Designing a minibinder against a nuclear transport factor 2 family protein

How can a small protein cover exposed hydrophobic side chains while accommodating the acids and bases around them? This is the problem posed by a site, built largely of strands and loops, on a nuclear transport factor 2 family protein from Labrys.

Target sequence: MSHATANKAILENAYRRWNETRGDSVEELLDICAEEILWGSLAGGVKPLAFTAKAVGKSDVRNYFEGLLAAWSMNYYNVDYFVAEDDRVVVVGSTKWTNKQTGKACETPKTDIWRFRDGRAIEFFEYYDTAQILDAAKP

Starting minibinder of 77 residues: SRRFPSFPGLERDFDEMAAYVTERAAEVLSPGDTERFAQAIRERAAANPDADPDADRVFLVRLLKDAEKNGPDFLDD

Folding the sequences together gives this model.
């Protein structure tokens, strides 16, 4: 099995679990992360999405998920396809989340880029419609 | 600028990441200890001009996490 194929299989399982559990599989995602992971999000920590600030190391990634799940409930996470080459996997799909404070939902296309080393994720960045998320977070 | 494994779409070089982790360290260190933190980064970079970008990641992340955990003792390890 190639490194790209193995890395893709890791993420196929993780994203299936993420959707099935509606966000309760955080520890499975953290187990994929290397201790020195760099984790980014397009919203970049702008309020009220402070948890989307650059995450340095696995402990910061845990804080990202704590912030996400404290403020949002997952309605679904759909993966359309994966693209894997060398040490990178790109996950393409869409997701819908409801803000717990406002009750508004955000449904957005999603692209996640992962980089692996020795079977562990060392880089992650997520792309999505920040306008949809910010609108849903405002009363 | 010296190459660094970047956050896709945002940071592109070692100096930007070094400044970021130093800013983070300043939240938990005194000004004098923050200067020691920044100096450790400069010394590491000078001693390793051709470092693998992944080695630079390991160094910068570990130094920050040591400062967050151990405070001024980050250099005693």
């Amino acid at each position: 099995m190639s490194h790209a194929t193995a890395n893709k299989a890791i993420l196929e399982n993780a994203y299936r679990r993420w959707n099935e559990t509606r966000g309760d599989s955080v520890e499975e995602l953290l187990d994929i992360c290397a201790e020195e992971i760099l984790w980014g999000s397009l919203a970049g920590g702008v309020k009220p999405l402070a948890f989307t600030a650059k995450a340095v190391g696995k402990s910061d990634v845990r804080n990202y998920f704590e912030g996400l799940l404290a403020a949002w409930s997952m309605n679904y996470y759909n993966v359309d396809y994966f693209v894997a080459e060398d040490d990178r996997v790109v996950v393409v799909g869409s997701t819908k989340w409801t803000n717990k404070q406002t009750g508004k939902a955000c449904e957005t296309p999603k692209t996640d880029i992962w980089r692996f080393r020795d079977g562990r994720a060392i880089e992650f960045f997520e792309y999505y419609d920040t306008a949809q998320i910010l609108d849903a977070a405002k009363p | 600028s010296r190459r660094f494994p970047s956050f896709p779409g945002l940071e592109r070089d070692f100096d930007e990441m070094a400044a970021y982790v130093t800013e983070r360290a300043a939240e938990v260190l005194s000004p004098g200890d923050t200067e020691r933190f920044a100096q450790a980064i400069r010394e590491r970079a000078a001693a390793n001009p051709d470092a693998d970008p992944d080695a630079d990641r390991v160094f910068l992340v570990r130094l920050l996490k040591d400062a967050e955990k151990n405070g001024p003792d980050f250099l005693d390890d």

All structures and outcomes here come from computation, not from experiment. Each candidate is made from the template, the best design so far.

Initially, the binder's N-terminal loop lies against target Leu38, Lys54 and Phe125. Helices 1 and 3 meet target Val56 and Asp60, and helix 3 also reaches target Glu36, Arg115 and Arg117.

The first candidate is P5D/R57Q/D73N. Binder Pro5 grazes the target and Asp73 makes no steady contact, while Arg57 on helix 3 pairs with target Glu123 near the like-charged Arg115. The ranking hardly moves, and the template stays. The backbone of Asp5 hydrogen-bonds to target Arg115, and Gln57 bonds to the target backbone at Glu36 and Ile122, perhaps offsetting the lost salt bridge.

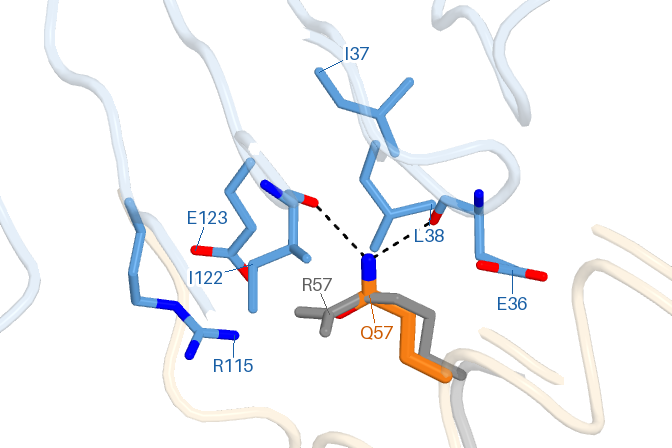
R57Q beside target Glu36, Arg115, Ile122 and Glu123, with the old side chain gray, the new one orange and target residues blue. The close-ups each come from a single predicted structure, whose polar contacts are dashed; some don't hold up in repeat predictions, and the text doesn't count them.

F7M replaces a loop ring resting on target Leu38 and Phe125. Predicted binding is essentially unchanged, so Phe7 remains. Methionine touches target Ile113 and Phe125, apparently trading one hydrophobic contact for another.

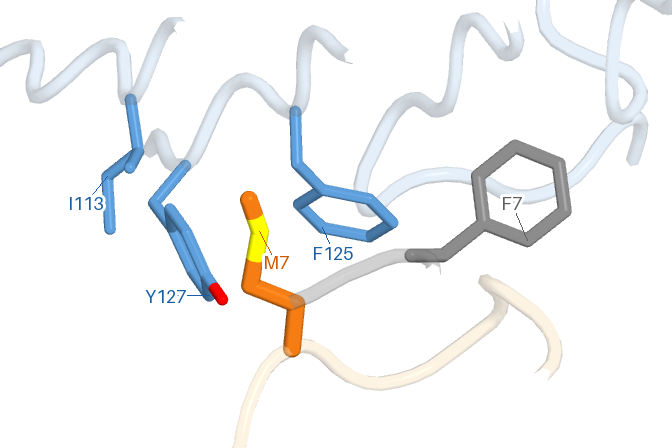
F7M with target Ile113, Phe125 and Tyr127, the old binder overlaid on the new pose.

L10A shortens a loop residue that touches target Phe125. It ranks level with the template and is set aside. Alanine makes no lasting contact, which suggests that leucine contributes little here.

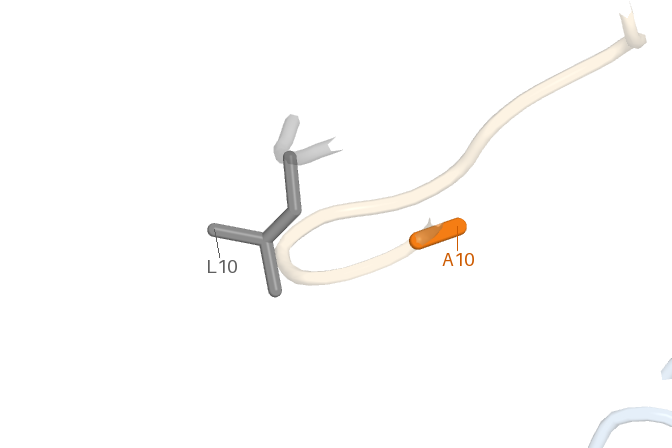
L10A with the old binder overlaid on the new pose and no target residue near enough to draw.

L10F puts a ring in place of that same leucine beside target Phe125. This mutation is predicted to boost binding and enters the template. Phe10 lies against target Leu38, Trp39, Gly40 and Lys54. Because glycine has no side chain, it probably leaves room for a bulky group against the strand.

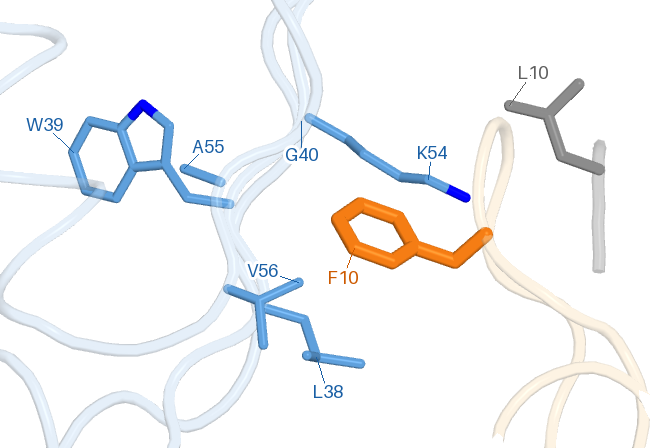
L10F with target Leu38, Trp39, Gly40 and Lys54, the old binder overlaid on the new pose.

E11D/Y20L/K65S alters the loop and both contacting helices. Binder Glu11 pairs with target Lys54, and Tyr20 covers target Lys54 and Val56. Binder Lys65 hydrogen-bonds to the target's Val56 backbone and Ser59, and pairs with its Asp60. The candidate ranks far worse. Asp11 loses contact, Leu20 retains only target Val56, and Ser65 merely brushes target Glu35. The shorter side chains seem unable to reach their polar partners, though their separate costs are unknown.

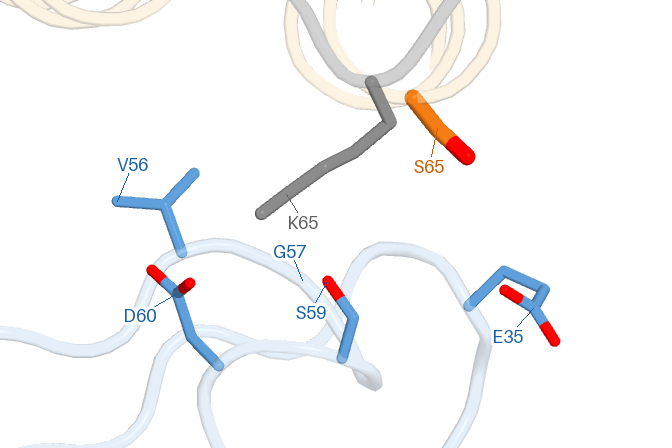
K65S with target Glu35, Val56, Ser59 and Asp60.

F10M/D54N/K65Q changes the ring over target Gly40, an aspartate paired with target Arg115, and the lysine paired with target Asp60. Together they are predicted to diminish binding sharply. Met10 touches target Leu38, Trp39 and Phe125, Asn54 rests on target Arg117, and Gln65 makes only glancing contact. Lost salt bridges are a plausible cause, alongside the altered loop packing.

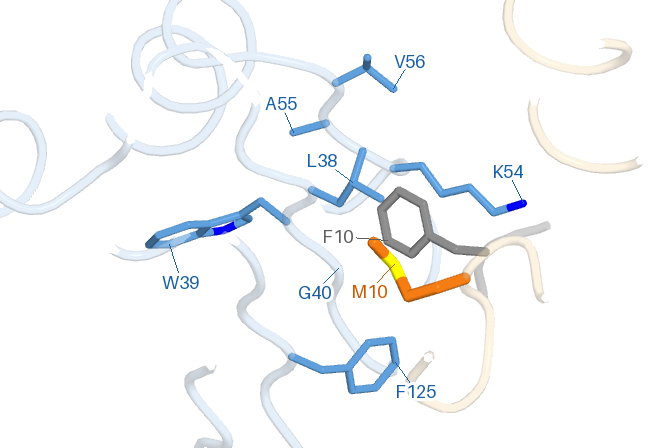
F10M with target Leu38, Trp39, Gly40 and Phe125.

E11F exchanges the loop glutamate paired with target Lys54 for an aromatic residue. The result ranks better and becomes the template. Phe11 covers target Leu38, Lys54 and Val56. An exposed salt bridge competes with water, so burying this patch, including the lysine's hydrocarbon stem, is probably worth more.

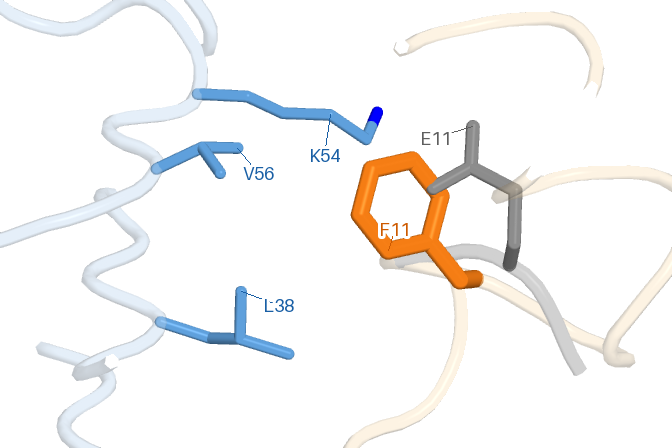
E11F with target Leu38, Lys54 and Val56.

In E16D/R57Q/D77N, only binder Arg57 starts with steady contacts, at target Leu38 and Glu123 and close to Arg115. The combination is predicted to boost binding, and all three mutations are kept. Gln57 again bonds to the target backbone at Glu36 and Ile122, while binder Asp16 and Asn77 stay unengaged. These bonds and reduced repulsion may explain the gain, but R57Q is not isolated, and the earlier candidate containing it gained nothing.

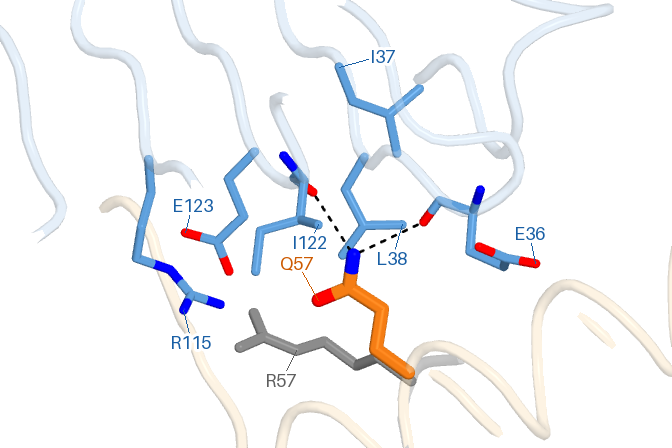
R57Q with target Glu36, Leu38, Arg115 and Ile122.

F4T/F11L/V61T replaces two loop rings touching target Leu38 and a helix 3 valine against target Glu36 and Val56. This candidate ranks worse. Thr4 disengages, Leu11 keeps target Leu38 but loses Lys54, and Thr61 retains valine's neighbors. Reduced hydrophobic coverage is a likely reason.

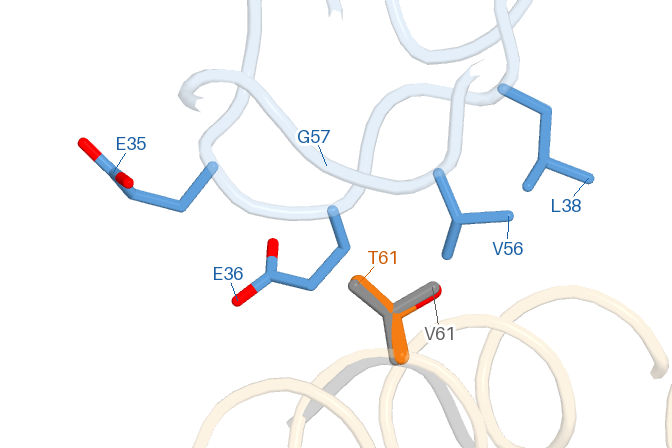
V61T with target Glu36, Leu38 and Val56.

Next comes P5S/F10I/A55D. Binder Pro5 skims target Arg115 and Glu123, Phe10 covers the patch around target Gly40, and Ala55 just reaches target Arg117. Ranking better, this set passes into the template. Ser5 remains peripheral, Ile10 holds much of the patch and adds target Glu123, and Asp55 pairs with target Arg117 in place of binder Asp52 and Asp54. Binder Ser6 and the Phe7 backbone also gain hydrogen bonds to target Glu123, so a better-seated loop may contribute.

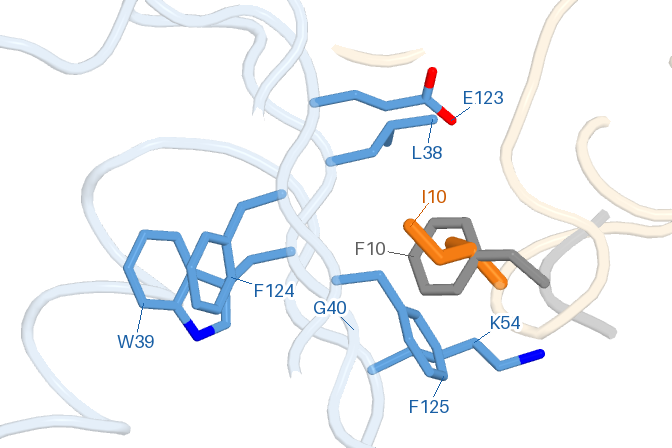
F10I with target Leu38, Gly40, Glu123 and Phe125.

D55K/L64F/K65Q changes helix 3 residues that meet target Arg117, Val56 and Asp60, respectively. It is predicted to diminish binding greatly. Lys55 finds no partner, Phe64 still touches target Val56, and Gln65 trades the lysine's network for a bond to the backbone of target Glu35. Lost charge pairing probably matters, and every candidate so far that replaces Lys65 fares badly, though always with other mutations present.

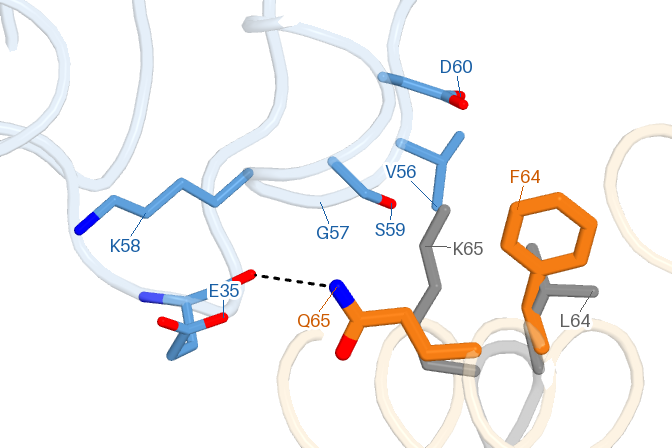
K65Q and L64F with target Glu35, Val56, Ser59 and Asp60.

V61N substitutes an amide for the valine on target Glu36 and Val56. The design ranks far worse, even though Asn61 keeps both neighbors and bonds to the target backbone at Glu36 and Ile37. Binder Gln57 loses its own bond to target Glu36. Competition for that backbone and the cost of stripping water from an amide may outweigh the new bonds.

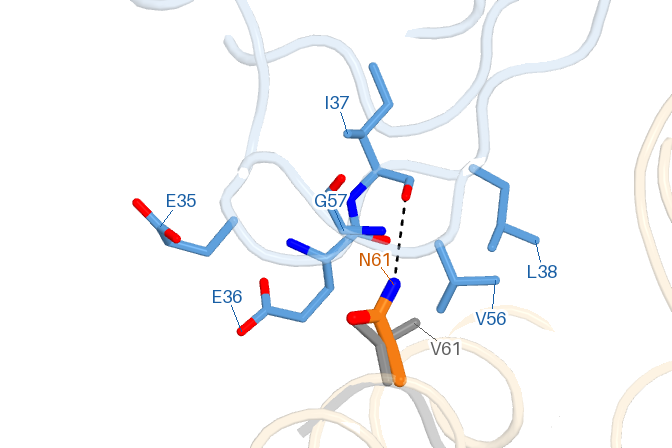
V61N with target Glu36, Ile37 and Val56.

I10F restores the ring where isoleucine contacts target Leu38, Trp39, Gly40, Glu123 and Phe125. There is little predicted difference, and Ile10 stays. Phenylalanine covers a similar surface, touching target Lys54 instead of Glu123. The earlier gain from P5S/F10I/A55D therefore probably owes more to its other mutations.

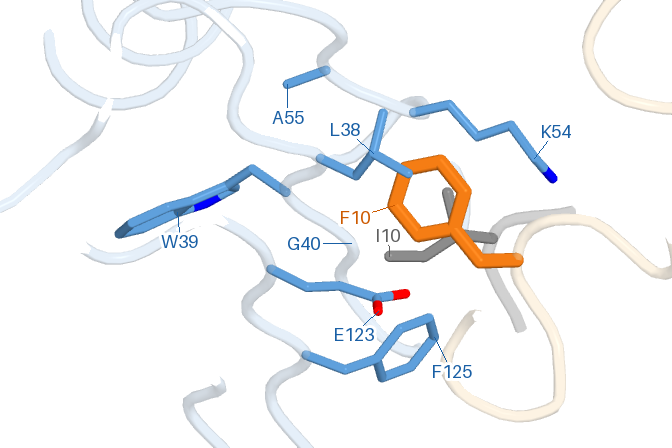
I10F with target Leu38, Gly40, Lys54 and Glu123.

I10N/D54Q/Q57N alters that isoleucine, the aspartate paired with target Arg115, and the glutamine bonded to the target backbone. A far worse ranking follows. Asn10 leaves the hydrophobic patch, Gln54 swaps the salt bridge for a hydrogen bond to target Arg117, and Asn57 retains only target Leu38. The loop also loses its bonds to target Glu123. Since alanine was tolerated at position 10 earlier, lost packing there may be only part of the explanation.

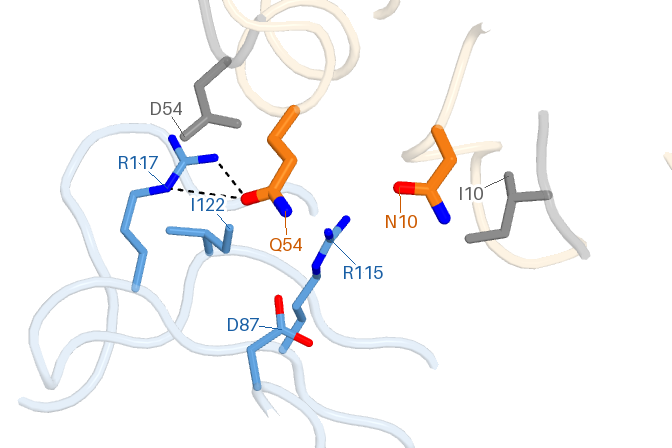
I10N and D54Q with target Asp87, Arg115, Arg117 and Ile122, the old binder overlaid on the new pose.

S5R/I10F/Q57R changes a serine grazing target Arg88 and Arg115, the isoleucine over target Gly40, and the backbone-bonded glutamine. These mutations are predicted to diminish binding. Phe10 packs much as it did alone. Arg5 pairs with target Asp87 and Arg57 with target Glu123, but both approach target Arg115, and Arg5 also nears target Arg88. Repulsion plausibly outweighs the added salt bridges.

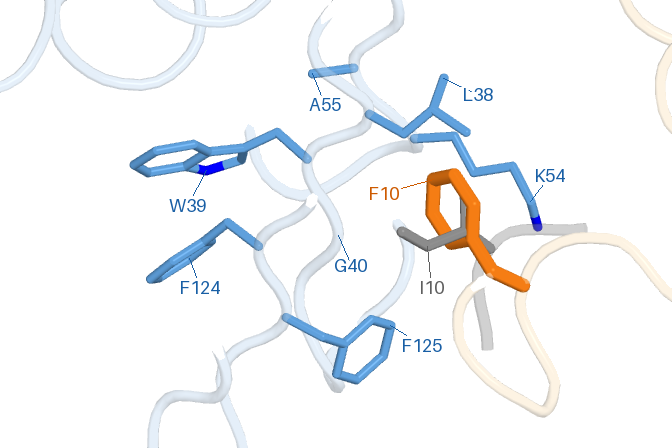
I10F with target Leu38, Trp39, Gly40 and Phe125.

R24F replaces the helix 1 arginine paired with target Asp60. On its own, it ranks far worse. Phe24 makes no steady contact, which points to the salt bridge as important. Unlike Phe11, this ring gains no packing in return.

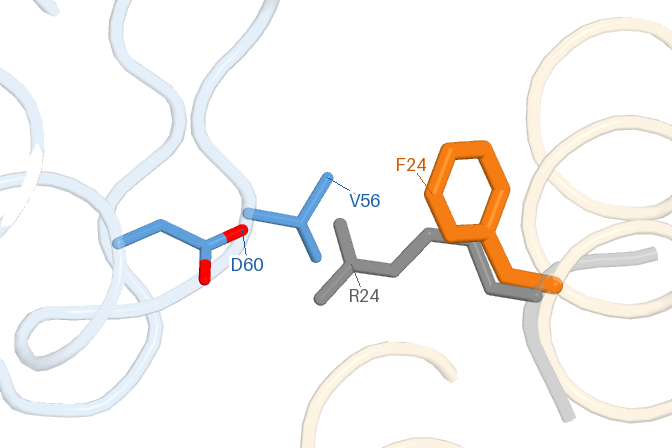
R24F with target Val56 and Asp60.

The best design overall is the template established by P5S/F10I/A55D. It carries P5S/L10I/E11F/E16D/A55D/R57Q/D77N relative to the start, ranks far better than that design, and has a confidently predicted interface.

Final sequence: SRRFSSFPGIFRDFDDMAAYVTERAAEVLSPGDTERFAQAIRERAAANPDADPDDDQVFLVRLLKDAEKNGPDFLDN

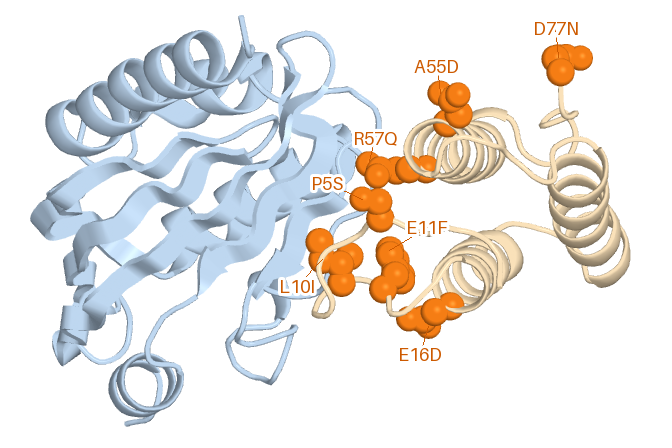
The final complex, with the target pale blue, the binder pale orange and side chains that differ from the start as orange spheres.

For this target, the predictions favor a hydrophobic center bordered by matched charges. In the binder's loop, that means isoleucine or phenylalanine at 10 over target Leu38, Trp39 and Gly40, and phenylalanine at 11 across target Leu38, Lys54 and Val56. Phenylalanine or methionine serves at 7. Binder Val61 suits the surface at target Glu36 and Val56.

At the border, the predictions favor binder Arg24 against target Asp60. Evidence from combined mutations also supports binder Lys65 there, aspartates at 54 and 55 facing target Arg115 and Arg117, and a neutral glutamine at 57 that reaches the target backbone. They disfavor removing these charge pairs, bringing positive charge near the target's arginines, and placing a polar amide at 61, even when it forms new hydrogen bonds.